User: The target is flagellar basal body rod protein FlgB from Planctomycetota.

Target sequence: MNIGLDKTFGLLENMLDVSSLRHKVVANNIANVNTPGYKKMVVNFEGELEKAIQSSSQKNFNKFEPKVVISEDVVDGTLRNDGNTVDMEKEVATLLKNTGFYKIYSQLLAKKFDLVKAAIDGSKG

Starting minibinder: SDEEEARREEEERLEDLLEFRDIFRELIDLMEDFIAELERAGSDSEEVEVLEEEVAVFRKLYDKVERRIEKARERLRKAQ

Structure prediction before any mutation:
């Protein structure tokens, strides 16, 4: 592991990447609300993080790879007469919540950057 | 030997867990500092609620990592 690599900065960047991917996935679900037989897709980030902890054998933790899964969250799925599992109201709510997450993690990343900059400026002086 | 290799793998696992712990601890600290700033500024309580929910998520992950660290240390003590 590189000593100079900031591990929390990397996690925050991964959280932003996950949020960006989730936005696209939810937008695709919404675009397919009238497509017969379409199964909604979800992004599984929490599961990947738990797997890394449970394995206790993670050798390279610098980047999580979020996974897109089809209708595995059956609790959230809605079966319609045309076989489509998209619930428009739930997808819109997820989109709005995801925008909030993106904003929060962007602000946390900015705060982390400011802390690093302050430490560098302090050592100069 | 096979016993030395098993010990090295357990030590590597412990190092990974310690790294997870450090990352989650720092993230929690950043979020709590942000909450304090928002409360002092009289900001929207909705943002504070979202942050508090995230802190709870990472506190739970932190606790899980701490338990696994303890188990890994116990295994290393027994293996000598």
């Amino acid at each position: 592991m590189n000593i100079g690599l900031d591990k929390t900065f990397g996690l925050l960047e991964n959280m932003l990447d996950v949020s960006s991917l989730r936005h696209k996935v939810v937008a695709n679900n919404i675009a397919n609300v009238n497509t017969p037989g379409y199964k909604k897709m979800v992004v599984n980030f929490e599961g990947e993080l738990e797997k890394a902890i449970q394995s206790s054998s993670q050798k390279n933790f610098n980047k999580f790879e979020p996974k897109v899964v089809i209708s595995e969250d059956v609790v959230d799925g809605t079966l319609r007469n045309d076989g489509n599992t998209v619930d428009m109201e739930k997808e819109v709510a997820t989109l709005l919540k995801n925008t909030g997450f993106y904003k929060i993690y962007s602000q946390l990343l900015a705060k982390k950057f400011d802390l690093v900059k302050a430490a560098i400026d302090g050592s100069k002086g | 030997s096979d016993e030395e290799e098993a010990r090295r793998e357990e030590e590597e696992r412990l190092e990974d867990l310690l790294e997870f712990r450090d990352i989650f601890r720092e993230l929690i600290d950043l979020m709590e500092d942000f909450i304090a700033e928002l409360e002092r500024a009289g900001s929207d309580s909705e943002e504070v609620e979202v942050l508090e929910e995230e802190v709870a998520v990472f506190r739970k992950l932190y606790d899980k990592v701490e338990r696994r660290i303890e188990k890994a240390r116990e295994r290393l003590r027994k293996a000598q």

Model: Every structure and binding outcome here is computed, not measured.

User: Is the interaction with the target likely to be reinforced by M31L?

Model: No, it is predicted to be undermined, so the starting design remains the incumbent, the best so far. Leucine touches target Leu108 as methionine does, but binder Leu27 loses target Leu12 and binder Phe34 loses target Lys111. The branched side chain may disturb neighbouring packing.

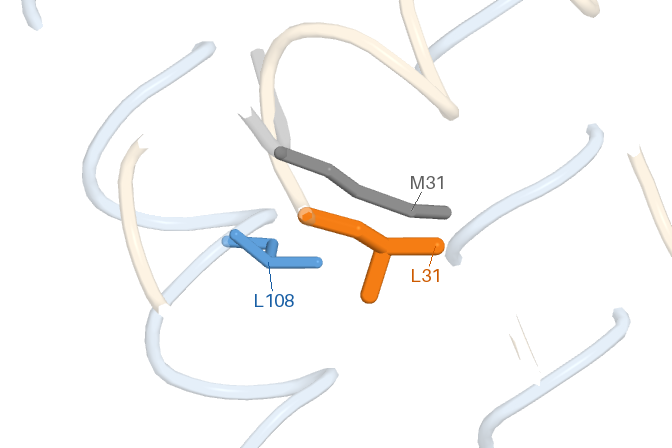
M31L beside target Leu108, with the old side chain gray, the new one orange and target residues blue. In every panel, a dashed line is a polar contact in that particular model; some don't hold up in repeat predictions, and the text doesn't count them.

User: Can you tell me whether L17V improves or worsens binding?

Model: Neither; it is predicted to be neutral, and the incumbent stays. Binder Leu17 only grazes target Ile53 and Ser56, and valine still brushes Ser56, so there is probably little to lose.

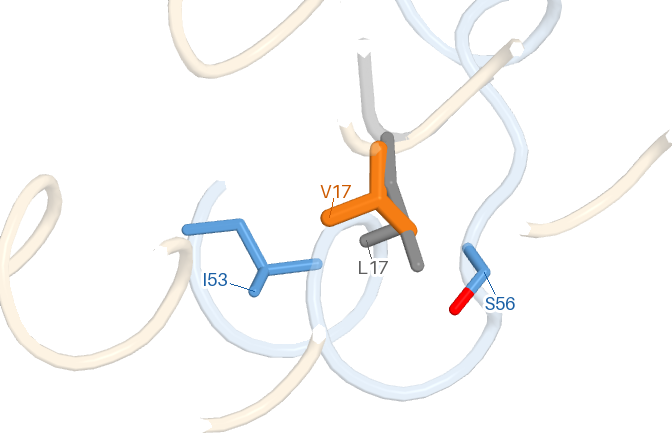
L17V with target Ile53 and Ser56.

User: True or false: compared with the incumbent, F58V changes binding very little.

Model: False; predicted binding deteriorates, so binder Phe58 stays. Its ring rests against target Met15 and Leu49, whereas valine makes no lasting contact and seems too short to reach this hydrophobic patch.

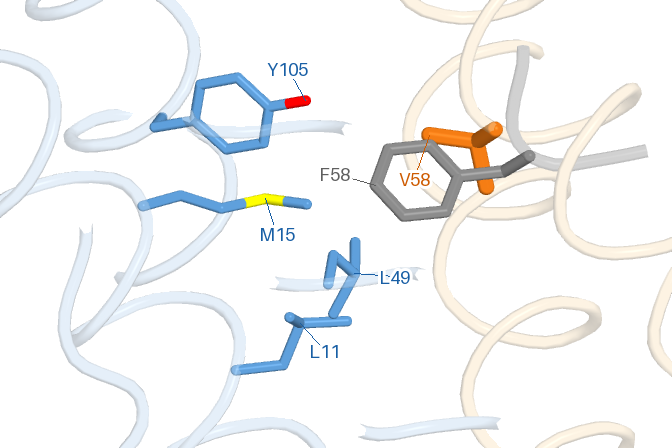
F58V with target Leu11, Met15, Leu49 and Tyr105.

User: Would you expect L61F to destabilise the complex?

Model: No, the modelled complex is stabilised, and this mutant becomes the incumbent. Phenylalanine keeps leucine's contacts with target Leu49, Glu50 and Ile53 and adds Glu46. The larger ring plausibly buries more of that target helix.

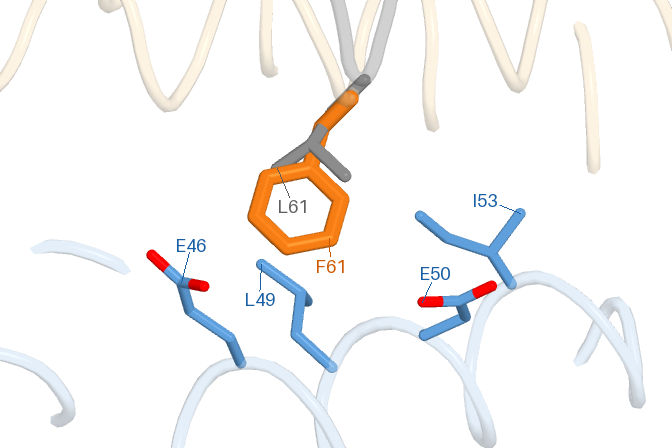
L61F with target Glu46, Leu49, Glu50 and Ile53.

User: Claim: the V65L mutant is a better binder than the incumbent. Agree or disagree?

Model: Disagree; it is predicted to bind far worse and is dropped. Either side chain meets target Ile53, but binder Asp16 and Phe20 lose target Gln58 and Ser57, respectively. Extra bulk may shift the binder against that loop.

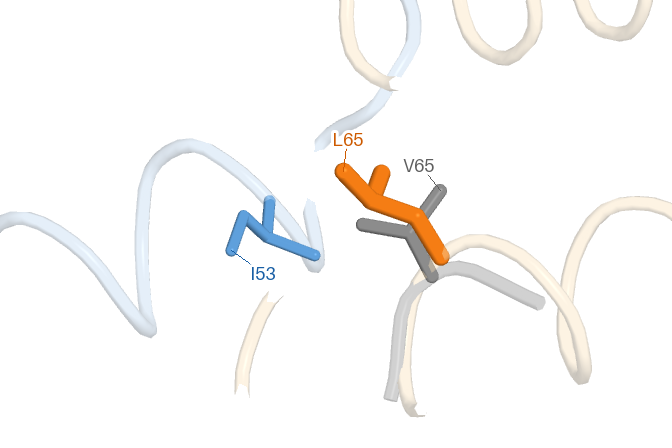
V65L with target Ile53.

User: If the D16N mutant were made, would it lose grip on the target?

Model: No, its grip is expected to tighten, and D16N joins L61F in the incumbent. Aspartate lies against target Ser56 and Gln58; asparagine gives up Gln58 but hydrogen-bonds to the Ser56 backbone. An amide can donate a hydrogen bond where a carboxylate cannot, which may explain the gain.

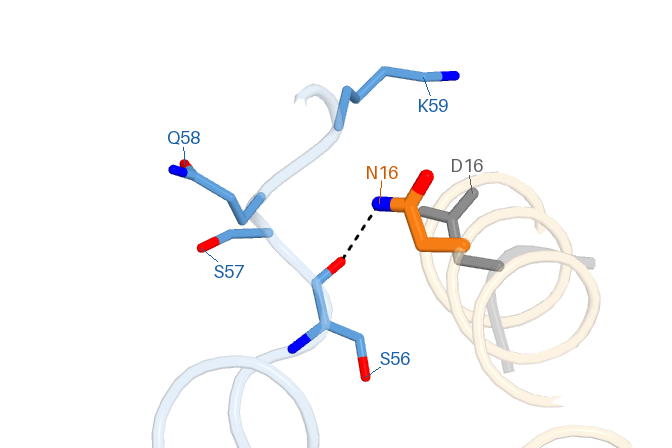
D16N with target Ser56, Ser57, Gln58 and Lys59.

User: Is E54Q likely to reinforce the interaction?

Model: No, the prediction leaves it as is, so binder Glu54 stays. Glutamine likewise touches target Phe101 and Tyr105 and hydrogen-bonds to the tyrosine, suggesting that the negative charge is dispensable.

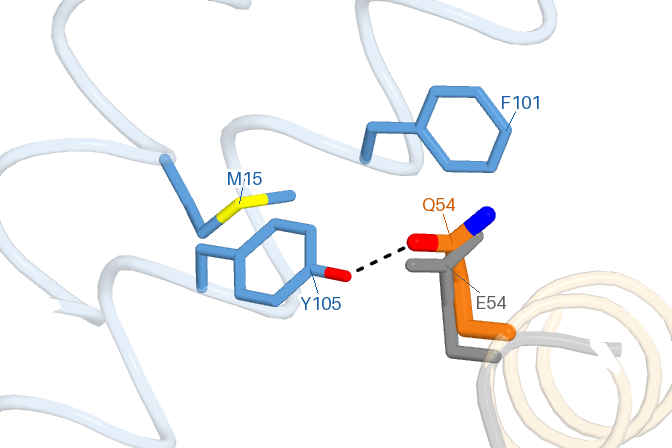
E54Q with target Met15, Phe101 and Tyr105.

User: Does E54Y improve or worsen binding?

Model: It greatly worsens predicted binding and is discarded. The new tyrosine still meets target Phe101 but loses both the packing and the hydrogen bond with target Tyr105, which also parts from binder Met31. The rigid ring probably cannot place its hydroxyl where that bond needs it.

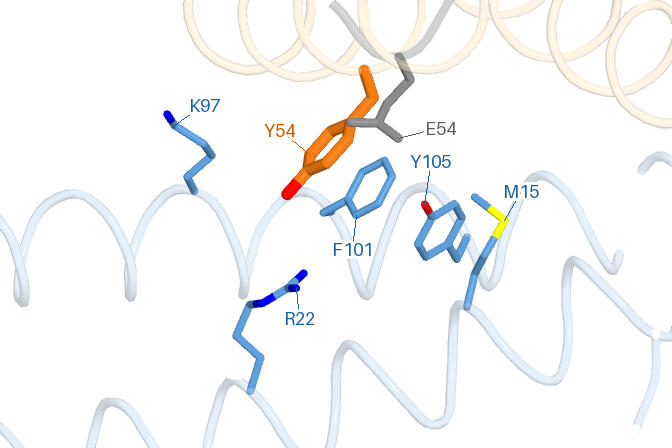
E54Y with target Met15, Arg22, Lys97, Phe101 and Tyr105.

User: True or false: E54N changes the incumbent's binding very little.

Model: True, as modelled, and the incumbent stands. Asparagine loses target Phe101 yet still touches and hydrogen-bonds to Tyr105. Across these substitutions, holding target Tyr105 appears to matter more than charge or length.

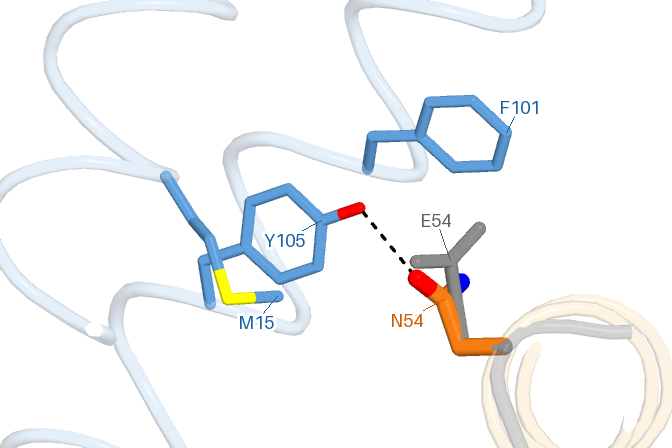
E54N with target Met15, Phe101 and Tyr105.

User: Would you expect F61N in the binder to destabilise the complex?

Model: Yes, strong destabilisation is predicted, so phenylalanine stays. Asparagine retains target Ile53 but abandons Glu46, Leu49 and Glu50, while binder Phe34 loses target Leu108 and Lys111. Together with the leucine comparison, this suggests that the site rewards a large hydrophobic surface.

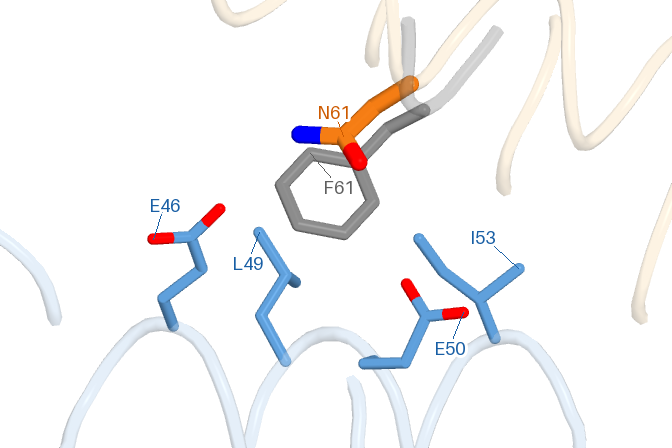
F61N with target Glu46, Leu49, Glu50 and Ile53.

User: Claim: the I23W mutant binds better than the incumbent. Agree or disagree?

Model: Disagree; computed binding is far worse, so binder Ile23 remains. It nestles among target Lys7, Thr8, Leu11 and Phe61. Tryptophan trades Thr8 for target Asn62 and Phe64, and binder Phe24 loses target Leu11. The indole reaches farther but may crowd a snug site.

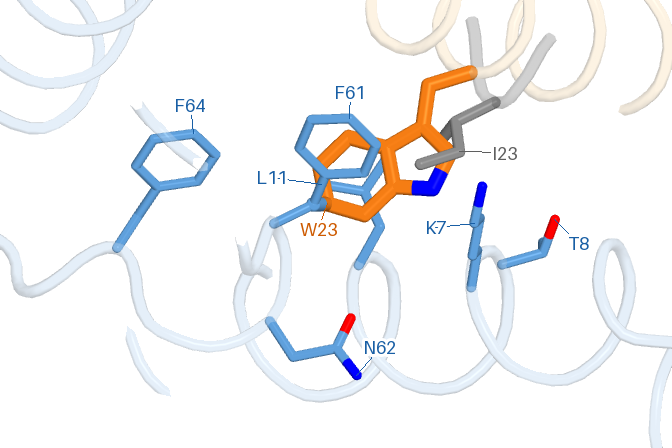
I23W with target Lys7, Thr8, Leu11, Phe61, Asn62 and Phe64.

User: Would the L51E mutant lose grip on the target?

Model: Yes, its predicted grip loosens sharply, and it is set aside. Glutamate touches target Ile104 as leucine does, but a charge against that nonpolar side chain is probably costly to strip of water. Contacts with target Ser56, Tyr105 and Lys111 also drop out elsewhere.

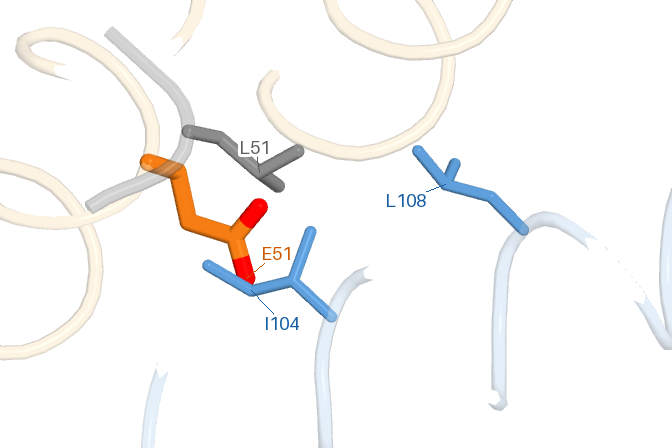
L51E with target Ile104 and Leu108.

User: Is the interaction likely to be reinforced by I23Q?

Model: No, it is predicted to be severely undermined, and the incumbent holds. Glutamine keeps target Lys7, reaches Asn60 and hydrogen-bonds to the Lys59 backbone, but leaves target Thr8, Leu11 and Phe61. Binder Phe24 again loses target Leu11. The new bond apparently cannot replace isoleucine's hydrophobic fit.

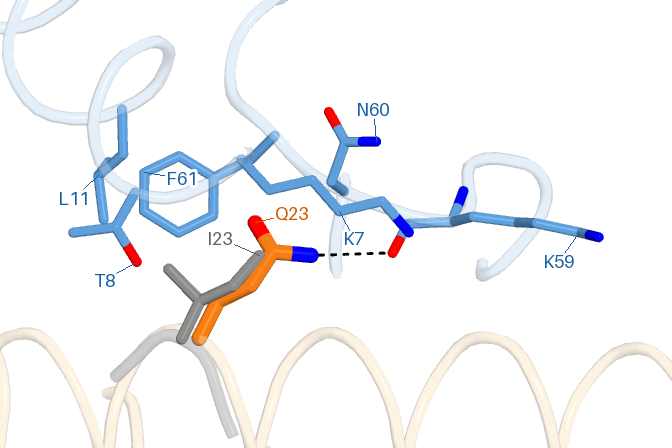
I23Q with target Lys7, Thr8, Leu11, Lys59, Asn60 and Phe61.

User: Can you tell me whether E26W improves or worsens binding?

Model: It worsens modelled binding by a wide margin, so binder Glu26 is kept. Glutamate hydrogen-bonds to target Thr8 and forms a salt bridge with Lys112, though it sits near the negative Asp6. Tryptophan merely leans on target Thr8, Leu12 and Lys112, and nearby binder residues lose packing. Those losses seem to outweigh any relief from repulsion.

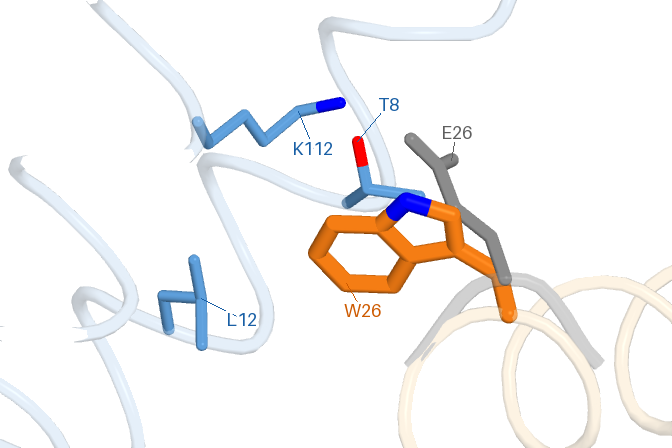
E26W with target Thr8, Leu12 and Lys112.

User: True or false: compared with the incumbent, V50L changes binding very little.

Model: False; predicted binding improves, and V50L enters the incumbent alongside D16N and L61F. Valine contacts only target Ile104, whereas leucine also reaches Lys97, Gly100 and Phe101. Its extra length probably fills space beside the glycine, which has no side chain.

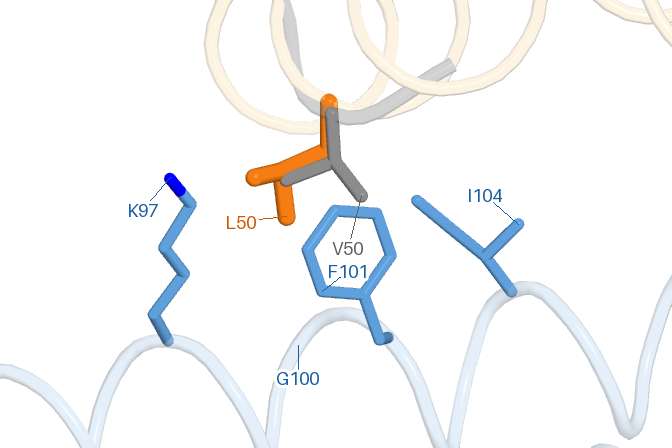
V50L with target Lys97, Gly100, Phe101 and Ile104.

User: Would you expect A36G to destabilise the complex?

Model: No, computed stability stays about the same, and the substitution is not adopted. Neither residue has a persistent contact with the target. Glycine often weakens helices, but no clear penalty appears here.

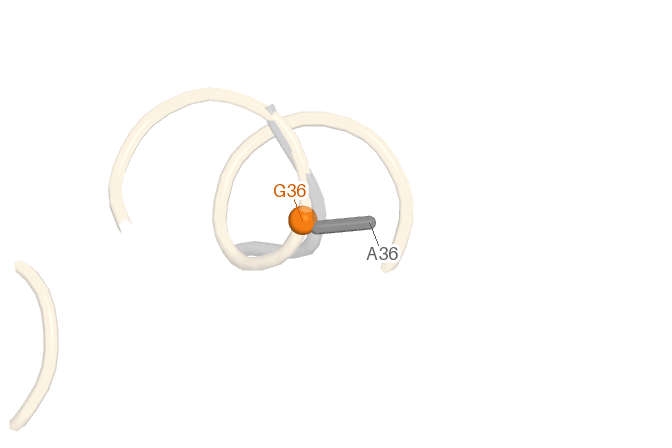
A36G, with no target residue near enough to draw.

User: Claim: M31L, made on the present incumbent, gives a better binder. Agree or disagree?

Model: Disagree; it is predicted to bind far worse, so methionine stays. Contact with target Leu108 again survives, but now binder Phe24 loses target Leu11 and binder Leu27 loses target Met15. In both backgrounds, flexible methionine may help its neighbours settle.

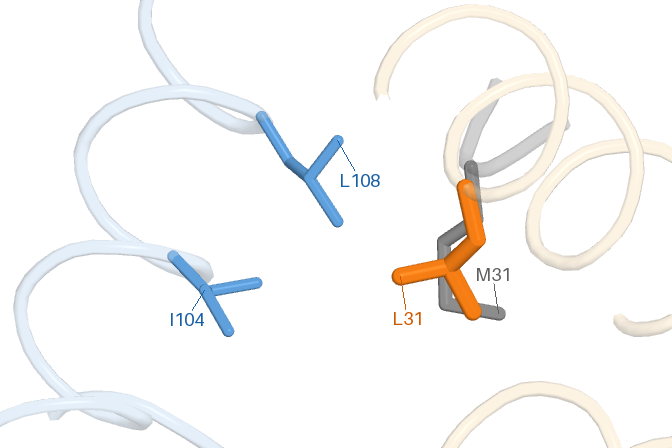
M31L with target Ile104 and Leu108.

User: If the E26D mutant were made, would it lose grip?

Model: No, its expected grip is about the same, and the incumbent is unchanged. Aspartate preserves the hydrogen bond to target Thr8 and the salt bridge with Lys112, and is still near Asp6. Either acid seems long enough to make the polar links that tryptophan lacks.

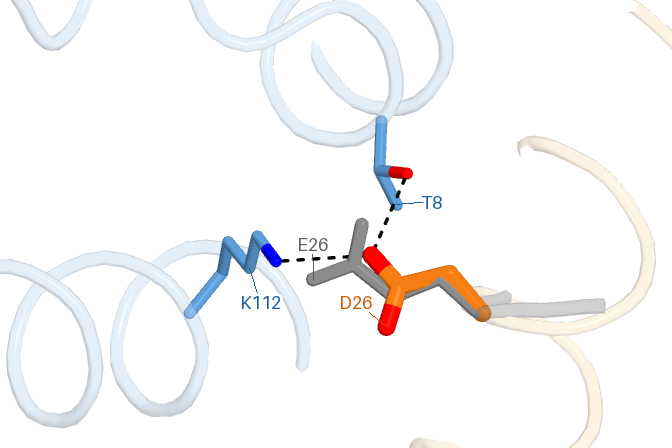
E26D with target Thr8 and Lys112.

User: Which design is best overall?

Model: The one carrying D16N, V50L and L61F, which is predicted to bind far better than the start, with a confidently modelled interface.

Final sequence: SDEEEARREEEERLENLLEFRDIFRELIDLMEDFIAELERAGSDSEEVELLEEEVAVFRKFYDKVERRIEKARERLRKAQ

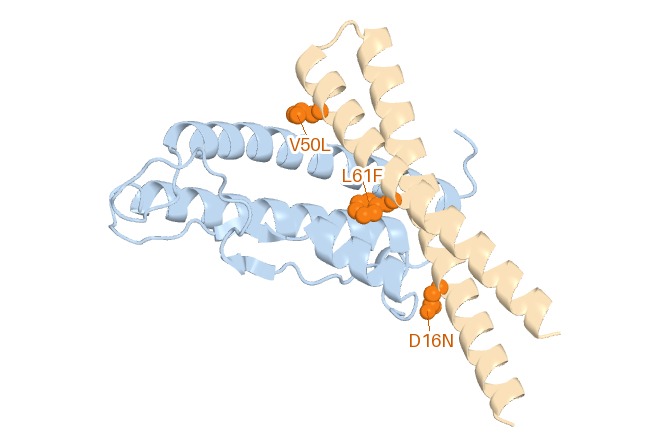
The whole final complex, with the target pale blue, the binder pale orange and the side chains changed by D16N, V50L and L61F as orange spheres.

User: What does this target want from a binder?

Model: The predictions favor a closely fitted hydrophobic face across both binder helices. Aromatic rings suit binder position 58, against target Met15, and position 61, against target Leu49 and Ile53. Leucines suit binder positions 50 and 51, around target Ile104. Shape appears decisive at binder Ile23, by target Lys7 and Phe61, at binder Met31, by target Leu108, and at binder Val65, by target Ile53. Binder Phe20, Phe24, Leu27 and Phe34 also line this face, though no substitution tests them.

Among the binder's polar positions, the predictions favor asparagine at 16 for the target's Ser56 backbone, an acid at 26 for its Thr8 and Lys112, and glutamate or an amide at 54 for its Tyr105. They disfavor shrinking binder residues 58 or 61, putting polar or charged groups at 23, 51 or 61, adding bulky rings at 23, 26 or 54, and treating leucine as a harmless replacement at 31 or 65.